Designing a minibinder against UPF0102 protein A3G59_01010

The target is UPF0102 protein A3G59_01010 from Candidatus Taylorbacteria.

Target sequence: MIRRHQIGVLGEDLACKFLRSKGYFVIDRNYARRPFGELDIICTKNGVLNFFEVKSVSCEISGEETKVRDRHRPEDNIHKYKIERLKKTATCYLSDKKIDPNKNWLFGVVTVRIDPDKKTARVKLFENIVL

Starting binder: NKIIKKLLKKFKKILKKKTKKKGEKKLEKIMKTYFENIIDTFGLKKNLSEKEKIKIIEKNMKNFVDDMGDLEYGGDSDDPNDPKIKLTKKQLNQ

In silico complex, binder last:
Amino acid sequence: MIRRHQIGVLGEDLACKFLRSKGYFVIDRNYARRPFGELDIICTKNGVLNFFEVKSVSCEISGEETKVRDRHRPEDNIHKYKIERLKKTATCYLSDKKIDPNKNWLFGVVTVRIDPDKKTARVKLFENIVL
Amino acid sequence: NKIIKKLLKKFKKILKKKTKKKGEKKLEKIMKTYFENIIDTFGLKKNLSEKEKIKIIEKNMKNFVDDMGDLEYGGDSDDPNDPKIKLTKKQLNQ
């Protein structure tokens, strides 16, 4: 069984490769600003700044039922508290990088389902999630 | 810039060699978009020399074409929104 830390690292690497295949240019990763939160992947496409959260799971133990349970819409799981922390973290990122504080940015999620036994992964991209 | 345009032509040839089984026109369009997105980031950093810009482009374009060669649609799915990606032993053992 692959370890949880290895799943997270591999999942993030696969998410970056997948985003590049969709034309995103990854400019930064794993930005963290305590006490607010983290930005997993920071990228640009068509002049627009995008932040992506990566959700990685191993499908080795999941089976058919686990896949069904994990297929809930990402936006249904975003609560007001998490949104406020994300916005604060994004504001800190813009300030730290000396980017216009009024620059628009978009948010999305990348899900990565890793099957170590079959040596495959499934990557799904959920762009432009309304916050 | 003539040197920067030569870089795009160079990596277009490399992409073609690495992705024989994929839709080349679609991947070339994505690569051009990726190339332009790299250039757009130069406005975020002050005082990049032309040599520094070329290094950034070369590094990131190499990574892009390598990634496209590594991202094969294996397994049973033809769905472009839900592709299966084959993993190497190195990726699983890290």
């Amino acid at each position: 069984m692959i370890r949880r830390h290895q799943i997270g690292v591999l999942g993030e690497d696969l998410a970056c490769k997948f985003l590049r295949s969709k034309g995103y240019f990854v400019i930064d990763r794993n930005y963290a600003r305590r006490p607010f939160g983290e930005l997993d992947i920071i990228c640009t496409k068509n002049g627009v700044l995008n932040f992506f959260e990566v959700k990685s799971v191993s499908c080795e133990i999941s089976g058919e039922e686990t896949k069904v349970r994990d297929r809930h819409r990402p936006e249904d799981n975003i609560h007001k508290y998490k949104i406020e922390r994300l916005k604060k973290t994004a504001t800190c990122y813009l300030s730290d990088k000396k980017i216009d504080p009024n620059k628009n940015w978009l948010f999305g999620v990348v899900t990565v389902r890793i099957d170590p036994d079959k040596k495959t992964a499934r990557v799904k991209l959920f762009e432009n999630i309304v916050l | 810039n003539k040197i920067i345009k030569k870089l795009l032509k160079k990596f277009k040839k490399i992409l073609k060699k690495k992705t024989k089984k994929k839709g080349e026109k679609k991947l070339e369009k994505i690569m051009k978009t990726y190339f332009e997105n790299i250039i757009d980031t130069f406005g975020l950093k002050k005082n990049l020399s032309e040599k520094e810009k070329i290094k950034i482009i070369e590094k990131n374009m190499k990574n892009f074409v390598d990634d496209m060669g590594d991202l094969e649609y294996g397994g049973d799915s033809d769905d472009p929104n839900d592709p299966k990606i084959k993993l190497t032993k190195k990726q699983l053992n890290q």

Every structure and binding outcome here comes from computation, not from experiment.

The first variant makes the substitution P83V in the binder's strand, where the proline has no assignable contacts because the starting design cannot be placed reliably on the target. Predicted binding is improved, and this becomes the working design. V83 rests against target F18 and forms a backbone hydrogen bond with target V123. Valine suits a β-strand and has the backbone NH that proline lacks, which probably helps the two strands pair.

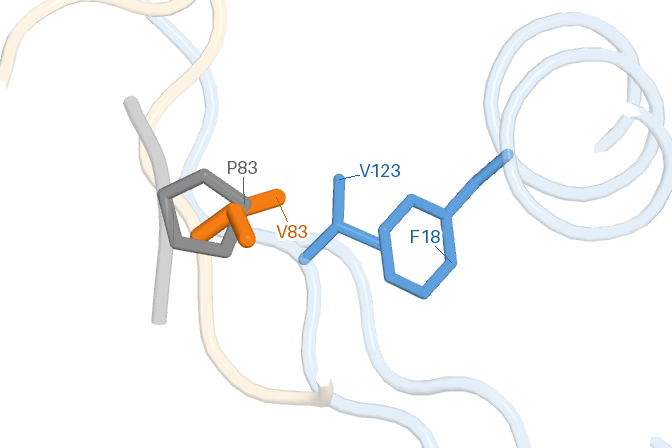
P83V beside target F18 and V123, with the old side chain gray, the new one orange and target residues blue. Each close-up shows one of several predicted models, with close polar atoms joined by dashes; a bond that most other predictions lack is treated as absent in the text.

L87Y replaces a binder loop leucine that nestles among target L14, K119, T120 and A121, its backbone bonded to K119. The variant ranks worse and is dropped. The complex no longer has a dependable arrangement, perhaps because the larger, rigid ring does not fit there.

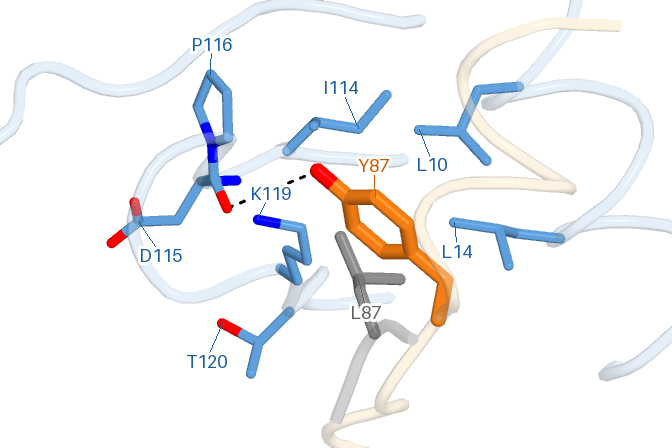
L87Y with target L10, L14, I114, K119 and T120.

In the binder's third helix, F64L changes a ring that lies against target R20. Computed binding goes down, so F64 stays. Leucine makes no lasting target contact, and binder I30 and M68 both lose target S21. The broad aromatic face may be needed to reach the arginine.

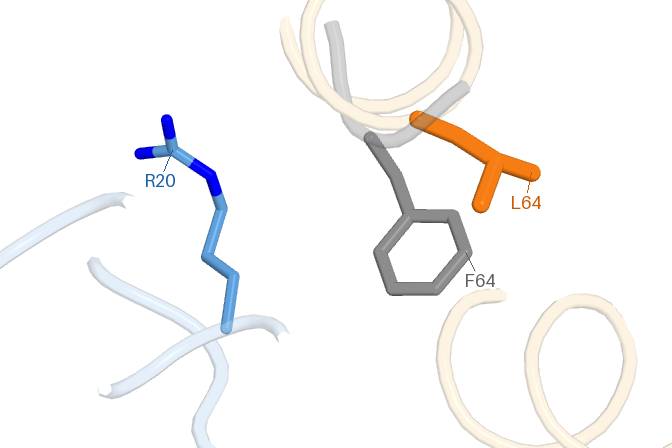
F64L next to target R20.

N37S, in the binder's second helix, shortens an asparagine that touches target K45 and hydrogen-bonds to the backbone of G23 and N46. This variant ranks far better and becomes the working design. Serine keeps the bond to G23, bonds to T44 and meets F25, while binder T33, Y34 and T41 gain target K45, G23 and I27, respectively. A smaller polar residue seems to let the whole helix settle closer.

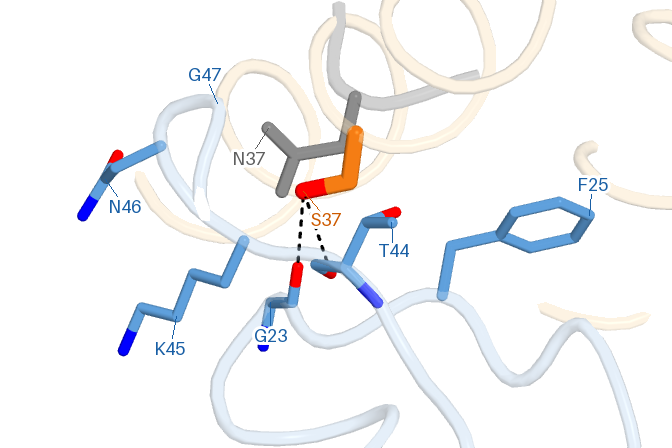
N37S among target G23, F25, T44, K45, N46 and G47.

K84N and K86L come together in the binder's strand, where K84 leans on target T120 and K86 grazes K119. The calculation favors the pair, and both are kept. N84 only brushes target A121 and R122, and L86 brushes K119 and T120. Removing positive charge beside a basic target strand may help, though neither substitution can be credited alone.

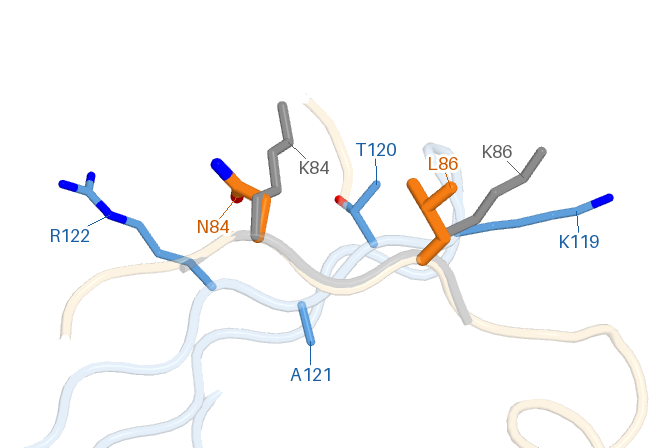
K84N and K86L alongside target K119, T120, A121 and R122.

D82E lengthens a binder aspartate that forms a salt bridge with target R122 and touches K124. Predicted binding is reduced, and the working design keeps D82. Glutamate preserves both interactions, so the local contacts do not explain the drop. Elsewhere, binder N81 loses its hydrogen bond to target K22, and binder I85 trades target V123 for L14.

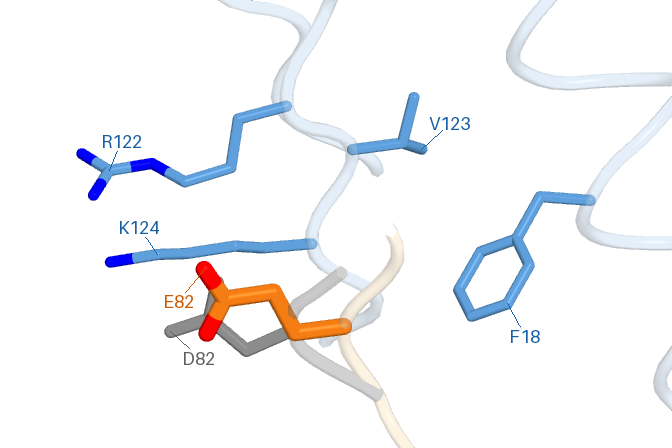
D82E with target F18, R122, V123 and K124.

The next variant combines I30P, L86E and L87M. Binder I30 contacts target S21 and K22, L86 skims K119 and T120, and L87 occupies its site beside target L10 and L14. The set is strongly disfavored by the calculation and is discarded. The binder's placement becomes uncertain. Proline may disrupt the helix, or methionine may fit the leucine's site poorly, but the effects cannot be separated.

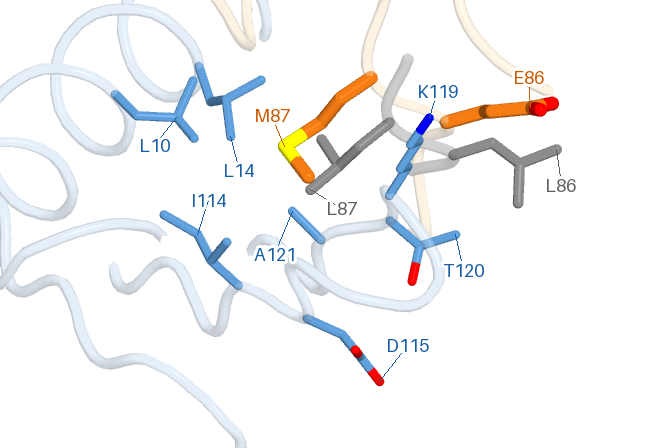
L87M and L86E near target L10, L14, K119, T120 and A121.

I38D and L71Y alter two binder helix residues that lie against target F25 and K17, respectively. Computed binding falls sharply, and neither is retained. Y71 keeps K17 and adds F18, including a hydrogen bond to its backbone, but D38 makes no stable contact and binder Y34 loses target R20 and Y24. Putting a charge where isoleucine covered an aromatic ring is a plausible cause, although the tyrosine may contribute.

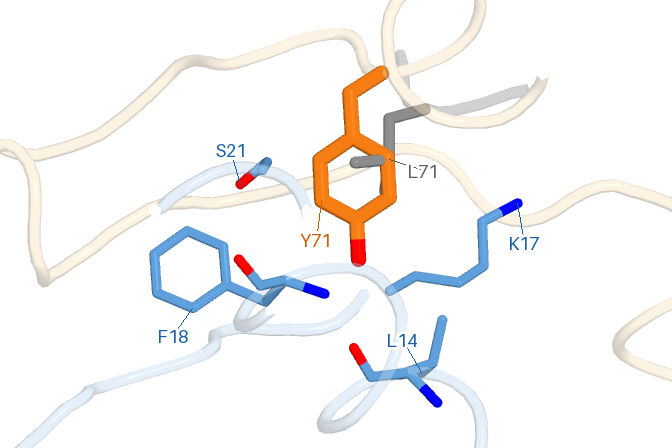
L71Y with target L14, K17, F18 and S21.

Y34R is tried with L86Q and L87I. Binder Y34 spreads across target R20, Y24 and F25, L86 lightly meets K119 and T120, and L87 reaches L10, L14 and K119 through A121. The variant ranks far worse, leaving the working design as it was. I87 keeps the leucine's partners and Q86 remains peripheral. R34 bonds to the backbone of R20 and Y24 but gives up F25, and binder F64 loses R20. Suspicion falls on exchanging an aromatic ring for a positive charge beside R20, though this is not isolated.

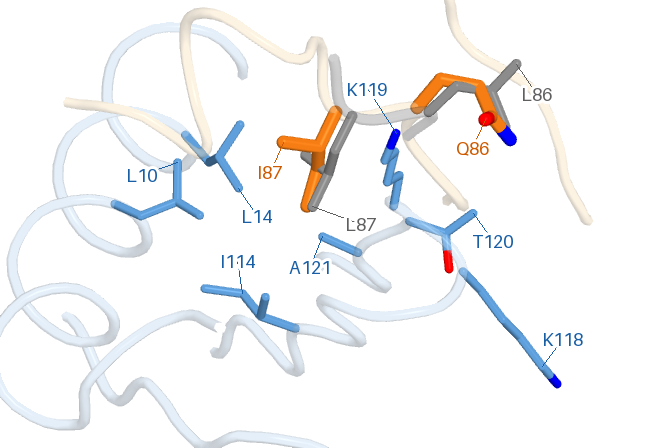
L87I and L86Q near target L10, L14, K118, K119, T120 and A121.

N60D adds a charge to a third-helix binder residue that touches target F25. Predicted binding is greatly reduced, so N60 remains. The aspartate keeps F25 and gains a salt bridge with target R20, yet binder Y34 loses R20 and binder I30 loses target S21 and K22. The new ion pair may draw the arginine away from a more useful arrangement.

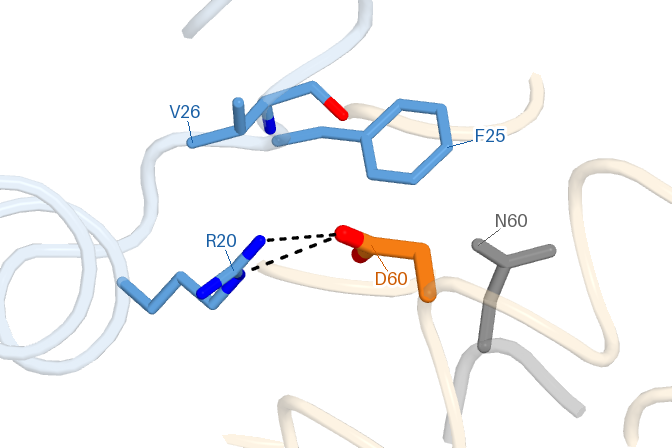
N60D with target R20, F25 and V26.

N81D changes a binder loop asparagine that hydrogen-bonds to target K22 and meets L125 through both backbone bonding and packing. Predicted binding is essentially unchanged, and the substitution is not adopted. D81 keeps L125 and makes a salt bridge with K22, but it also lies near target E127. Attraction and repulsion probably cancel.

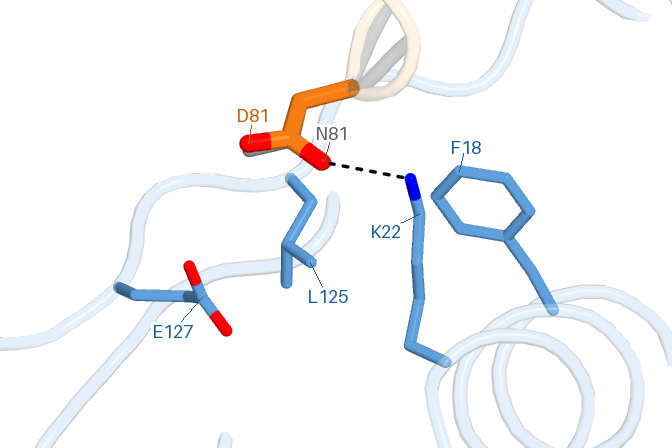
N81D with target F18, K22, L125 and E127.

In the binder's fourth helix, Q91L replaces a glutamine touching target L10. Computed binding goes up, and L91 joins the working design. It now lies against target K17, while binder L92 loses target P116 and K119. Leucine may suit the hydrocarbon stem of the lysine, though the contacts alone do not clearly account for the gain.

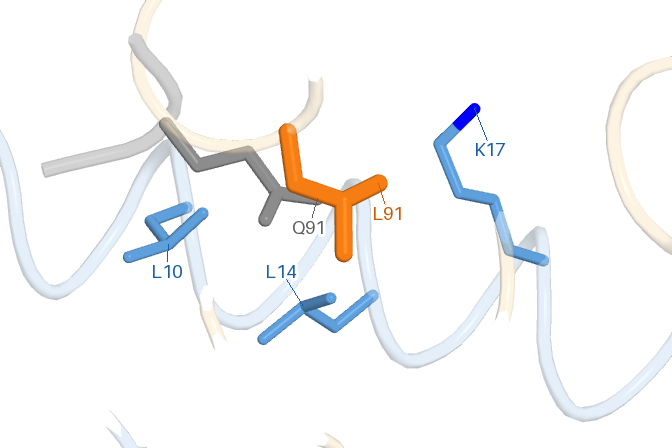
Q91L beside target L10, L14 and K17.

I30G removes a binder side chain that rests on target K22. The variant ranks about the same, so I30 is retained. Glycine only skims target R20, S21 and G23. Elsewhere, binder D70 gains a salt bridge with target K17 and binder T41 loses target I27. The isoleucine seems to add little, or its loss is offset.

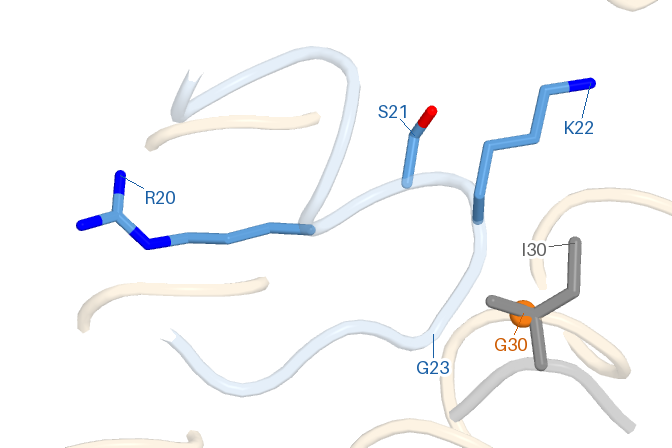
I30G near target R20, S21, K22 and G23.

I85L and L86R return to the binder's strand. I85 touches target V123 and bonds backbone to backbone with A121, while L86 grazes K119 and T120. The calculation shows no real preference, and the pair is set aside. L85 keeps both interactions and R86 hardly reaches K119. Position 86 appears tolerant even of positive charge, which weakens a simple charge explanation for the earlier K86L.

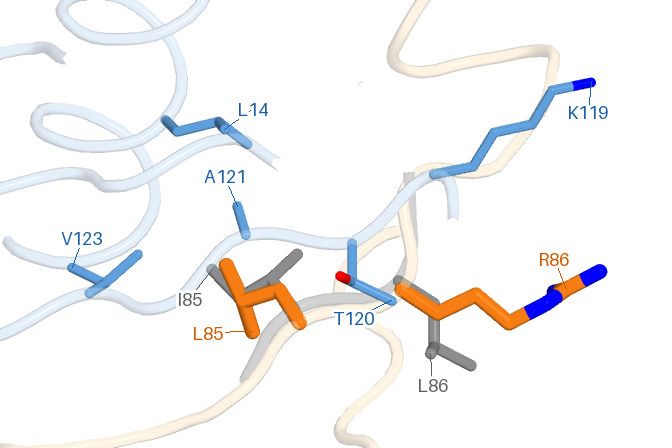
I85L and L86R with target L14, K119, T120, A121 and V123.

S37M enlarges the binder serine, which in the current model sits in light contact with target G23, F25, T44, K45 and N46. It is heavily disfavored by the calculation, and serine stays. Methionine touches only F25, while binder Y34 loses target R20 and G23 and binder I30 loses target K22. Together with the asparagine result, this suggests that bulk here holds the helix away.

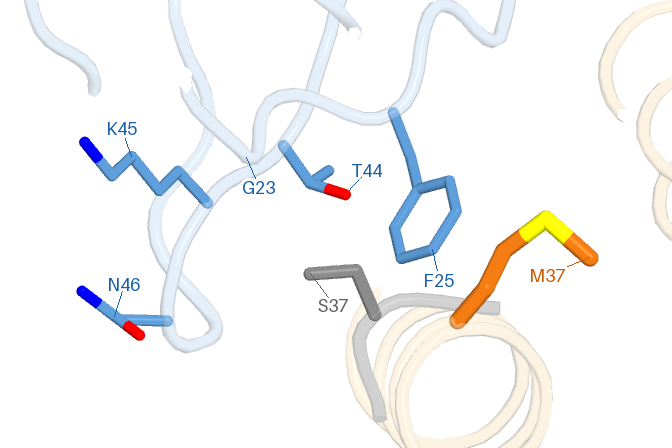
S37M among target G23, F25, T44, K45 and N46.

Another variant combines N63I, D82E and I85V. Binder N63 has no consistent target partner, D82 pairs with target R122 and touches K124, and I85 contacts V123 and the backbone of A121. Predicted binding is improved, and all three are carried forward. I63 reaches target R20, E82 forms salt bridges with both R122 and K124, and V85 keeps its backbone bond. Binder V83 now touches target V123, binder N84 bonds to R122, and binder D70 pairs with target K17. No single substitution earns the credit, and since D82E alone ranked worse earlier, its value may depend on its surroundings.

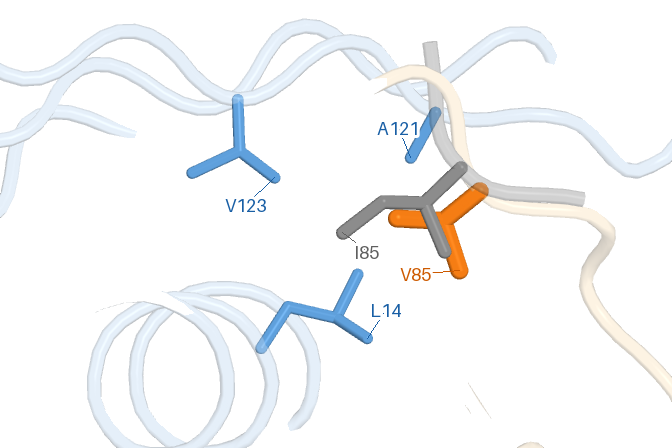
I85V with target L14, A121 and V123.

This variant is the best overall, ranking far above the start with a confidently predicted interface. It carries N37S, N63I, D82E, P83V, K84N, I85V, K86L and Q91L.

Final binder: NKIIKKLLKKFKKILKKKTKKKGEKKLEKIMKTYFESIIDTFGLKKNLSEKEKIKIIEKNMKIFVDDMGDLEYGGDSDDPNEVNVLLTKKLLNQ

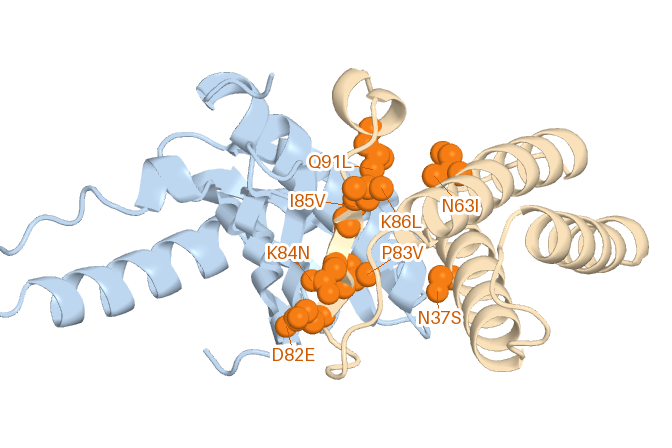
The final complex, with the target pale blue, the binder pale orange and side chains that differ from the start as orange spheres.

The predictions favor a binder that pairs with the target's K119 to L125 strand through the backbone of binder residues 81, 83, 85 and 87. Position 83 wants a strand-forming hydrophobic residue such as valine against target F18, rather than proline. Position 87 is best served by leucine near target L10 and L14, with tyrosine disfavored. An acidic residue at 82 complements target R122 and K124, its preferred length depending on context, while 85 and 86 appear more forgiving.

On the helices, the calculation favors a small polar residue at binder 37, and the best design covers target F25 with binder Y34, I38, T41 and neutral N60. Target R20 is met by binder Y34, I63 and F64, where phenylalanine outranks leucine, and by the acid D67. Target K17 takes acids at binder 67 and 70 and leucines at 71 and 91. The predictions argue against bulk at 37, aspartate at 60 and, less certainly, charge at 34 or 38. A new salt bridge is not enough to improve predicted binding when it comes with lost packing or a nearby like charge.